The binder, an antibody Fv, covers a mostly β-strand surface of Spondin_N from Halobacteria. That surface mixes an aromatic patch with acidic and small polar side chains, and has a lysine at one edge. All structures and binding effects described here are predictions, and none has been measured.

Target sequence: MRRRALLSALGVGGSALLSGCGSRDRENEVELTVRNDSQQKITLDVFVTTDEYETVFSAHYTLAAEKADESKSFYGTASRVYAIVNESETKVKTFDPQPCSGTNTIPVGVSHSVDGEIHIGVACSDQ

Starting binder: VH: EVKLVESGGGLVQPGGSLKLSCATSGFTFDDYTMYWVRQNSEKRLEWVAFIYGKDGVAFYADIVKGRFTISRDNAKNTLYLQMSRLKSEDTAMYYCTRSRYYDINDDTTAIVFEDWGQGTLVTVSA VL: DIQMTQTTSSLSASLGDRVTISCRASQDISNELNWYQQKPDGTVKLLIFYASRLQSGVPSRFSGSGSGTDYSLTISNLEQEDIATYFCQQSFNYPFTFGGGTKLEIL

This is the structural model for those sequences.
Amino acid sequence: MRRRALLSALGVGGSALLSGCGSRDRENEVELTVRNDSQQKITLDVFVTTDEYETVFSAHYTLAAEKADESKSFYGTASRVYAIVNESETKVKTFDPQPCSGTNTIPVGVSHSVDGEIHIGVACSDQ
Amino acid sequence: EVKLVESGGGLVQPGGSLKLSCATSGFTFDDYTMYWVRQNSEKRLEWVAFIYGKDGVAFYADIVKGRFTISRDNAKNTLYLQMSRLKSEDTAMYYCTRSRYYDINDDTTAIVFEDWGQGTLVTVSA
Amino acid sequence: DIQMTQTTSSLSASLGDRVTISCRASQDISNELNWYQQKPDGTVKLLIFYASRLQSGVPSRFSGSGSGTDYSLTISNLEQEDIATYFCQQSFNYPFTFGGGTKLEIL
Repeated sequence: MRRRALLSALGVGGSALLSGCGSRDRENEVELTVRNDSQQKITLDVFVTTDEYETVFSAHYTLAAEKADESKSFYGTASRVYAIVNESETKVKTFDPQPCSGTNTIPVGVSHSVDGEIHIGVACSDQ
Repeated sequence: EVKLVESGGGLVQPGGSLKLSCATSGFTFDDYTMYWVRQNSEKRLEWVAFIYGKDGVAFYADIVKGRFTISRDNAKNTLYLQMSRLKSEDTAMYYCTRSRYYDINDDTTAIVFEDWGQGTLVTVSA
Repeated sequence: DIQMTQTTSSLSASLGDRVTISCRASQDISNELNWYQQKPDGTVKLLIFYASRLQSGVPSRFSGSGSGTDYSLTISNLEQEDIATYFCQQSFNYPFTFGGGTKLEIL
């Protein structure tokens, strides 16, 4: 519900500024969910790059215990996702440029677990 | 007392290379994200690159990507910027900065450039 | 990228005056706005963070205010040492970006 409304307000503005003359209709939209499953507040930095290390998305989050943020999305190819927790713990996950068959919407999740692990994954809609 | 001292600037031809250094003291260097920020001839401040303290993960502004490499030597408390294929647009005062995170409330942490060096001037001129 | 605009590029005032320097963000930045002072010799220091929090060691004649997209730095009882250029900077989202600066001159 909120996801669809957010995409309309933010994606249109961002796409217009980014594309000029682009392949915007064929680009993937990456929907990012970040989650803190631990009992302590964290900071979380997320960077997304192409295979050639071009940054296509970045965000800084503060997540209270057991909180999530689903408010951000972007258009582009997500070949690497970096997650840095508390400026010190890093996880990097490499993705296929087209990880979800049959859709241009790629849900990516980043979580910090109760045991301190960072998990990065894709939750394609047919799963 | 926190100190950041840049060095290595100078005059260089287009296409040339320089390596900047920032010697640090007065804090636990490994714990902090470090930035290079530059001030160009139009007096605009812009970030160049930054590097996290422990894992050495680094990110770059698009306009320097592939030409500049930020690195750190935590044993020597020193930050570096290797610059290659320099262009006239790279002419600037280069500042070393220490980034800090401040707790504001449960949902908010402020990020600041808390400490700045005096800068080192890089001039790229034919 | 979030654009930060300081529409006044230079400002003149007298000793003892109160001056206000404005900064506007291209989107809501939720008070994640910092102010820096750059002296004529090029040295830079943090004055204000999170829109209104005074950095340790900064005189109380400096204050910050604002919310959303509009922010201000106020210097009361202006002193000679306040001759500087003042920059705002957002830390709401990467890349962190600076305003163009407001140069303050004392008459």

HC and LC mark the binder's heavy and light chains, each numbered sequentially, and residues without either label belong to the target. Each trial is built on and compared with the reference, meaning the best design so far.

## Trial 1: LC Y94T

With LC Y94T, the binder is predicted to grip the target far worse. In the reference, LC Tyr94 in CDR-L3 hydrogen-bonds to Asp45 and lies against Asp45, Phe47, Ser58, Ala59 and His60. The variant has no reliable pose, so its contacts are unknown. Threonine is polar too, but is probably too short to reach Asp45 while covering this patch.

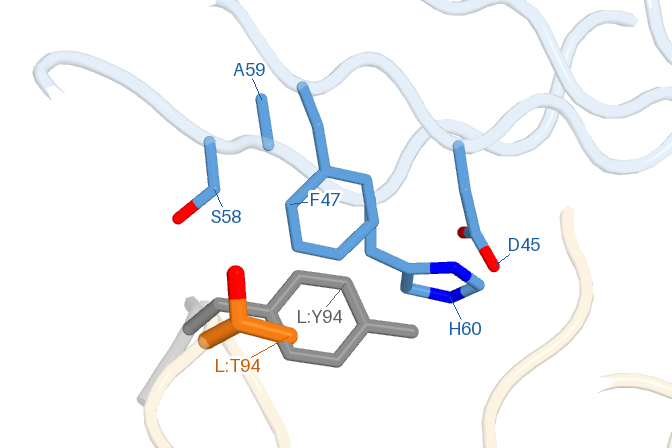
LC Y94T overlaid on the reference pose near Asp45, Phe47 and His60, with the old side chain gray, the new one orange and target residues blue. These views use one predicted model apiece and draw its polar contacts as dashes; the text counts only contacts that most of the models share.

## Trial 2: HC Y101R

Predicted affinity drops sharply following HC Y101R. HC Tyr101 in CDR-H3 hydrogen-bonds to Asp45 and rests against Thr43, His60 and Glu87. Arginine looks like a natural partner for those acids, yet here it finds no lasting contact. The pose shifts, HC Tyr102 picks up Lys41 and Asn86, and CDR-H2 loses contacts with Asp45 and Thr90. With the rest of the loop as it is, arginine apparently cannot settle in.

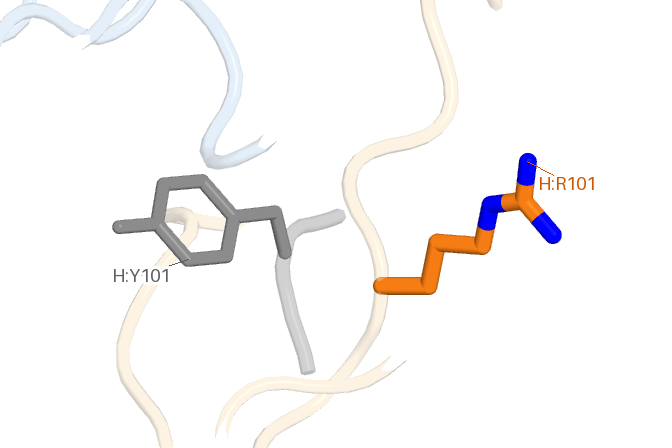
HC Y101R, with the old binder overlaid on the new pose and no target residue near enough to draw.

## Trial 3: HC F59E

Consider HC F59E: predicted affinity is greatly lowered. HC Phe59 in CDR-H2 sits against Phe47 and Tyr82, and no convincing pose emerges without it. Glutamate likely fails because it removes a ring from an aromatic cluster and puts a charge where shedding water is costly.

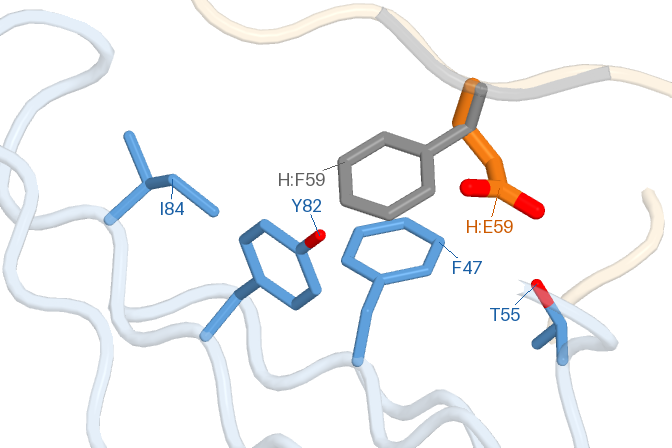
HC F59E overlaid on the reference pose beside Phe47, Thr55, Tyr82 and Ile84.

## Trial 4: HC T109E

Predicted binding with HC T109E worsens drastically. HC Thr109 in CDR-H3 touches Thr43 and hydrogen-bonds to Thr62 through both side chain and backbone. The variant cannot be placed with confidence. Although Lys41 is nearby, a long, charged side chain seems a poor fit against these threonines.

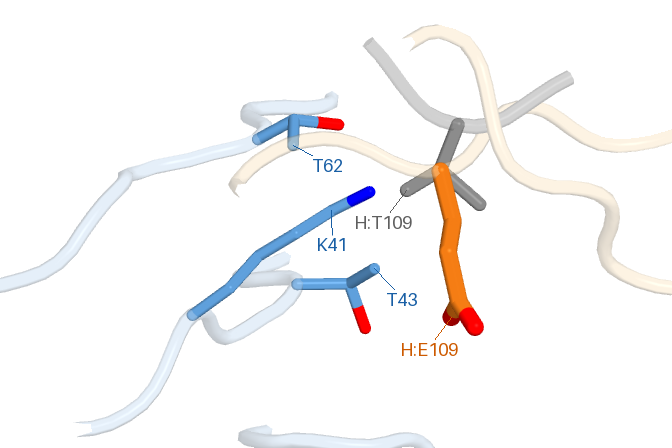
HC T109E overlaid on the reference pose near Lys41, Thr43 and Thr62.

## Trial 5: HC D55S

With HC D55S, the modelled grip is much weaker. HC Asp55 in CDR-H2 nestles against Thr90 and hydrogen-bonds to both its side chain and its backbone. Serine keeps the side-chain bond but loses the rest, and a new contact between HC Tyr52 and Phe47 does not compensate. A carboxylate can accept hydrogen bonds on both oxygens, which probably makes it the better clasp.

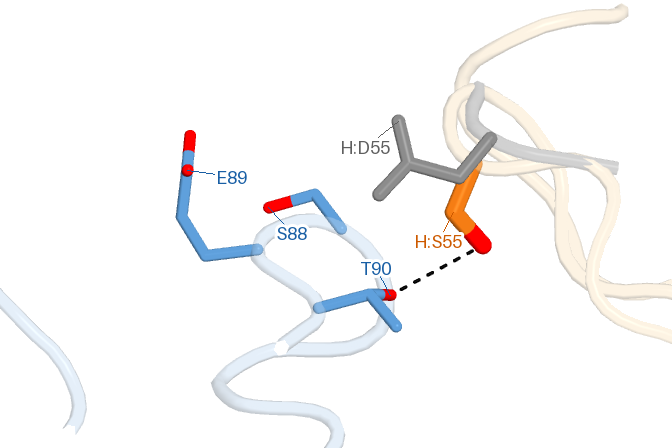
HC D55S beside Ser88, Glu89 and Thr90.

## Trial 6: HC Y101K

Computed affinity decreases steeply following HC Y101K. Lysine gives up the tyrosine's contacts with Thr43, Asp45, His60 and Glu87 and forms no stable ones of its own. Much as in trial 2, the pose moves, HC Tyr102 reaches Lys41 and Asn86, and CDR-H2 loosens at Asp45 and Thr90. Positive charge alone does not appear to replace the ring.

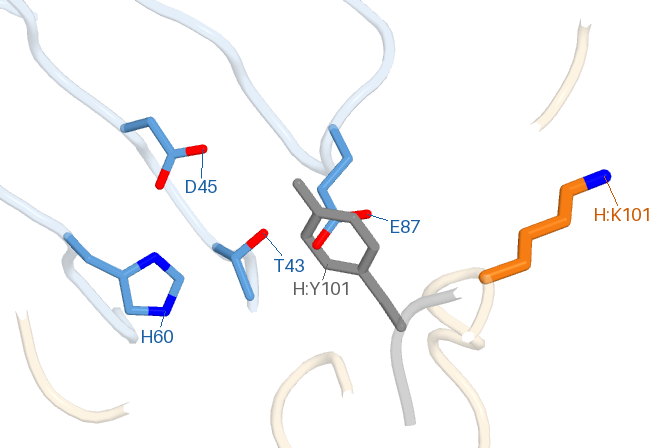
HC Y101K with Thr43, Asp45, His60 and Glu87.

## Trial 7: HC D55E/LC Y94A

Consider HC D55E/LC Y94A: expected affinity falls far below the reference, and no trustworthy pose is found. Glutamate keeps the charge of HC Asp55 but may overshoot Thr90. Alanine can neither hydrogen-bond to Asp45 through its side chain nor cover the patch as LC Tyr94 does. Either change, or both, could be responsible.

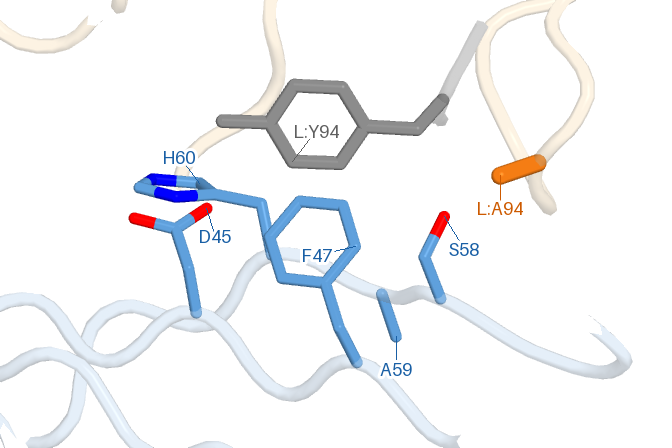
The LC Y94A part of this trial, with Asp45, Phe47, Ser58, Ala59 and His60.

## Trial 8: HC Y101R/T109I

Predicted binding with HC Y101R/T109I improves, and this becomes the reference. In a shifted pose, HC Arg101 gives up the tyrosine's contacts with Asp45 and His60, hydrogen-bonds to Thr43 and Asn86, and lies along Asn86 and Glu87. HC Ile109 trades the threonine's hydrogen bonds to Thr62 for broader packing across Lys41, Ile42, Thr43 and Thr62. Meanwhile, LC Asn93 bonds to the His60 backbone and LC Phe96 meets that residue.

The same arginine does badly in trial 2, so isoleucine is what makes it workable, perhaps by seating CDR-H3 differently. HC T109I is not tested alone, so we cannot say whether the arginine adds anything to it.

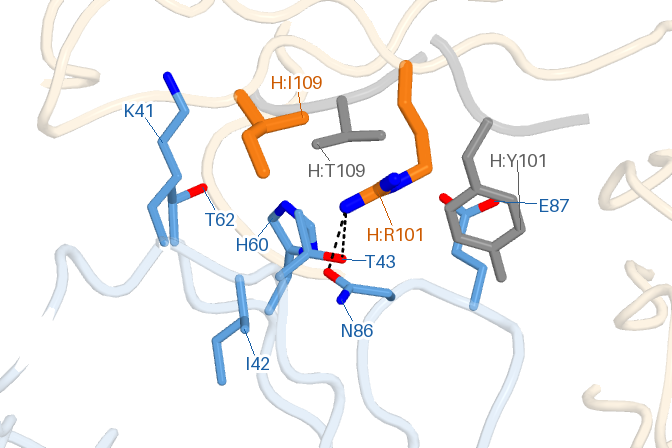
HC Y101R/T109I with Lys41, Ile42, Thr43, Thr62, Asn86 and Glu87.

## Trial 9: LC Y94N

With LC Y94N, the binder is predicted to grip better, and the change is carried forward. Asparagine keeps the hydrogen bond to Asp45 and the contacts with Phe47, Ala59 and His60. It adds a bond to the Ala59 backbone, while its own backbone bonds to Ser58. Elsewhere, HC Lys65 bonds to the Tyr53 backbone and the HC Ile109 backbone to Thr62. A compact amide may let the loop sit closer while still reaching Asp45, so a ring is evidently optional here.

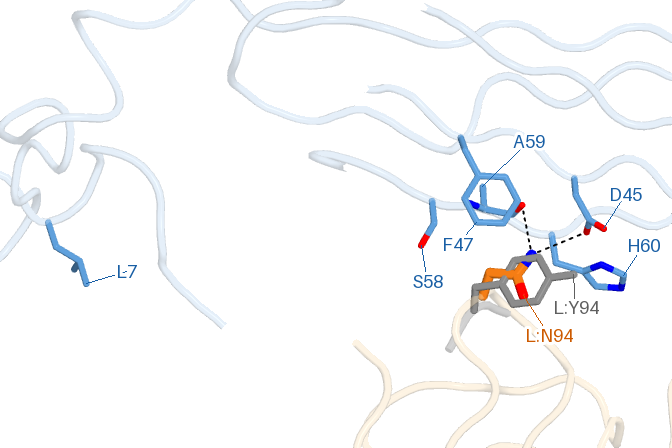
LC Y94N with Asp45, Phe47, Ser58, Ala59 and His60.

## Trial 10: LC N94H

Predicted affinity increases following LC N94H, giving a new reference. Histidine preserves the hydrogen bonds to Asp45 and Ser58 and now also presses against Asp45. The bond to the Ala59 backbone goes, as does the one between HC Ile109 and Thr62. Imidazole plausibly combines asparagine's polar reach with some of tyrosine's flat surface, and that fit may outweigh the lost bonds.

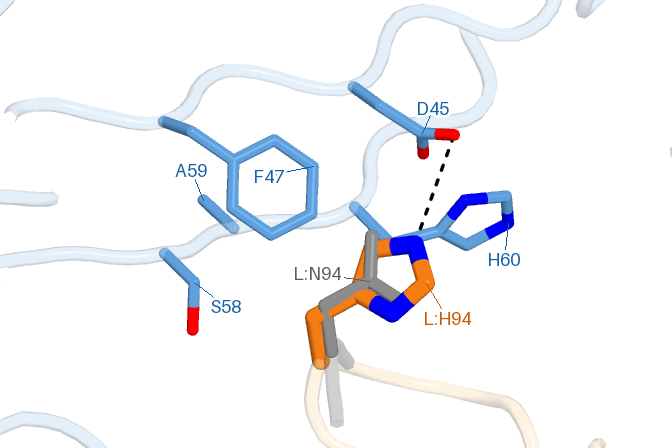
LC N94H with Asp45, Phe47, Ser58, Ala59 and His60.

## Trial 11: HC N105L/LC F92W

Consider HC N105L/LC F92W: modelled affinity is severely reduced. The backbone of HC Asn105 in CDR-H3 hydrogen-bonds to Lys41, whereas leucine has no persistent contact. Position 92 in CDR-L3 only grazes His60 with either ring, and LC Asn93 gains a bond to Lys72. Leucine might reshape the loop that holds Lys41, but an effect of the bulkier tryptophan cannot be excluded.

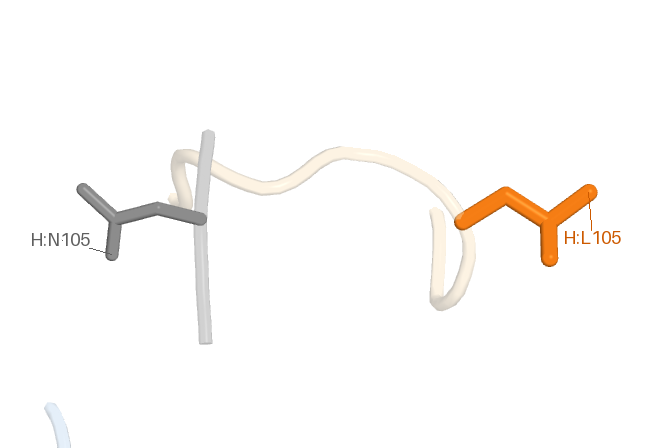
The HC N105L part of this trial, with the old binder overlaid on the new pose and no target residue within drawing range.

## Trial 12: HC I111R

Predicted binding with HC I111R becomes far worse. HC Ile111 in CDR-H3 leans on His60, while arginine leaves it to form salt bridges with Asp45 and Glu87. That sounds attractive, but HC Arg101 loses its bonds to Thr43 and Asn86, and HC Tyr102 moves against Ile42, Thr43 and Asn86. The arginines may be competing for the same area, with the salt bridges failing to repay the disruption.

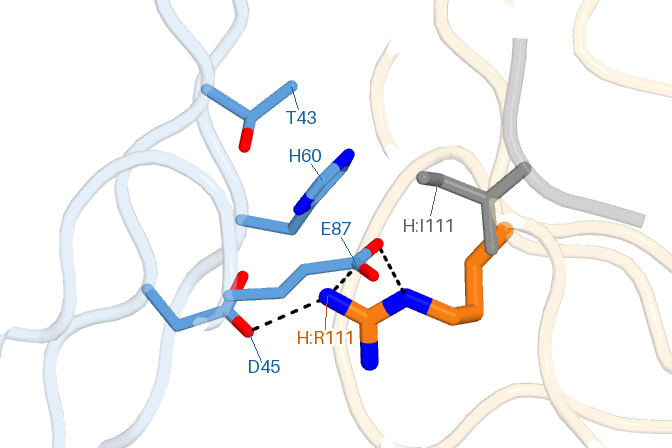
HC I111R with Thr43, Asp45, His60 and Glu87.

## Trial 13: LC F92Y

With LC F92Y, the predicted grip is about the same, and the reference stays. Both rings merely brush His60, so the added hydroxyl seems to have little to do. New hydrogen bonds from HC Lys65 to Thr55 and from the HC Ile109 backbone to Thr62 bring no clear benefit.

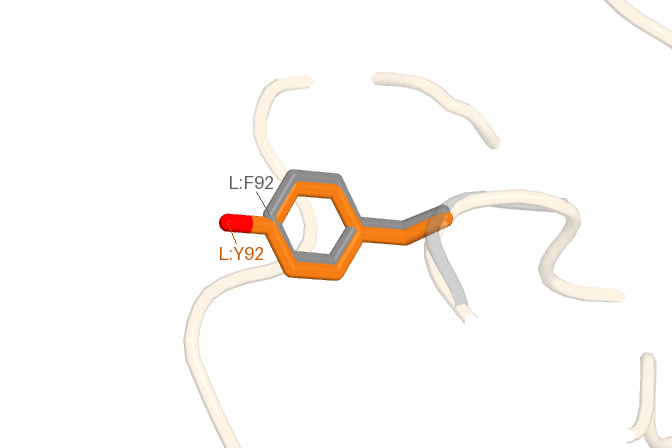
LC F92Y, with no target residue close enough to show.

## Trial 14: HC F50W

Computed affinity decreases following HC F50W. Position 50 in CDR-H2 contacts Phe47 with either ring. HC Thr33 and HC Ser99 gain bonds to Glu87, and HC Tyr52 meets Phe47. However, HC Asp55 loses the Thr90 backbone, HC Lys65 loses Tyr53, and LC His94 no longer presses on Asp45. The larger indole probably nudges its neighbors out of place.

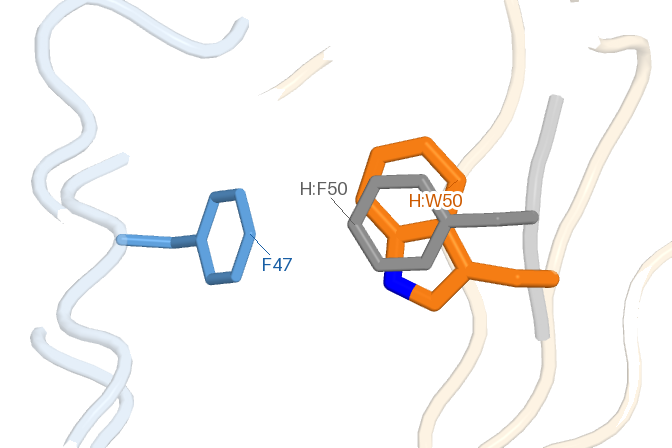
HC F50W next to Phe47.

## Trial 15: HC F59K

Consider HC F59K: predicted affinity is greatly lowered. Replacing the ring that meets Phe47 and Tyr82 again leaves no dependable pose. Since both charges fare badly here, the likely problem is the loss of nonpolar, aromatic contact.

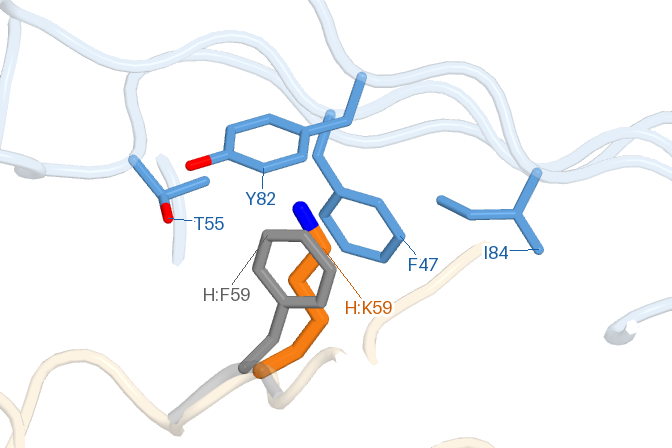
HC F59K overlaid on the reference pose beside Phe47, Thr55, Tyr82 and Ile84.

## What the target wants

The best design comes from trial 10 and carries HC Y101R/T109I and LC Y94H. It has a confidently modelled interface and is predicted to bind far better than the starting binder.

Final binder: VH: EVKLVESGGGLVQPGGSLKLSCATSGFTFDDYTMYWVRQNSEKRLEWVAFIYGKDGVAFYADIVKGRFTISRDNAKNTLYLQMSRLKSEDTAMYYCTRSRRYDINDDTIAIVFEDWGQGTLVTVSA VL: DIQMTQTTSSLSASLGDRVTISCRASQDISNELNWYQQKPDGTVKLLIFYASRLQSGVPSRFSGSGSGTDYSLTISNLEQEDIATYFCQQSFNHPFTFGGGTKLEIL

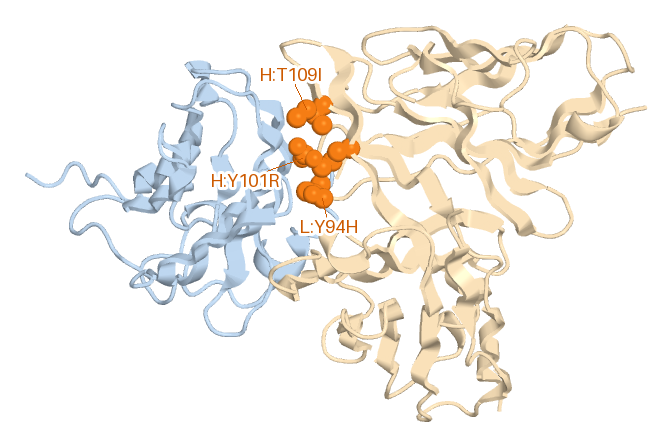
The whole final complex, with the target pale blue, the binder pale orange and side chains that differ from the start as orange spheres.

The predictions favor aromatic cover for Phe47 and Tyr82, with phenylalanine at HC 50 and HC 59. At LC 94 they favor a flat, polar side chain that reaches Asp45, with histidine ahead of asparagine and asparagine ahead of tyrosine. Thr90 is best served by aspartate at HC 55. In CDR-H3, isoleucine at HC 109 covers Lys41 to Thr43 and lets arginine at HC 101 engage Thr43 and Asn86, while isoleucine at HC 111 suits His60.

HC Tyr52 at Asp45, HC Thr33 at Glu87 and the HC Asp103 salt bridge to Lys41 are present in both the starting and final designs, though none is varied. LC 92 is peripheral and accepts phenylalanine or tyrosine.

The predictions argue against charge at HC 59, glutamate at HC 109, extra bulk at HC 50, serine at HC 55 and threonine at LC 94. Above all, they discourage adding positive charge just because Asp45 and Glu87 are acidic: it fares well only where the surrounding loop appears to fit.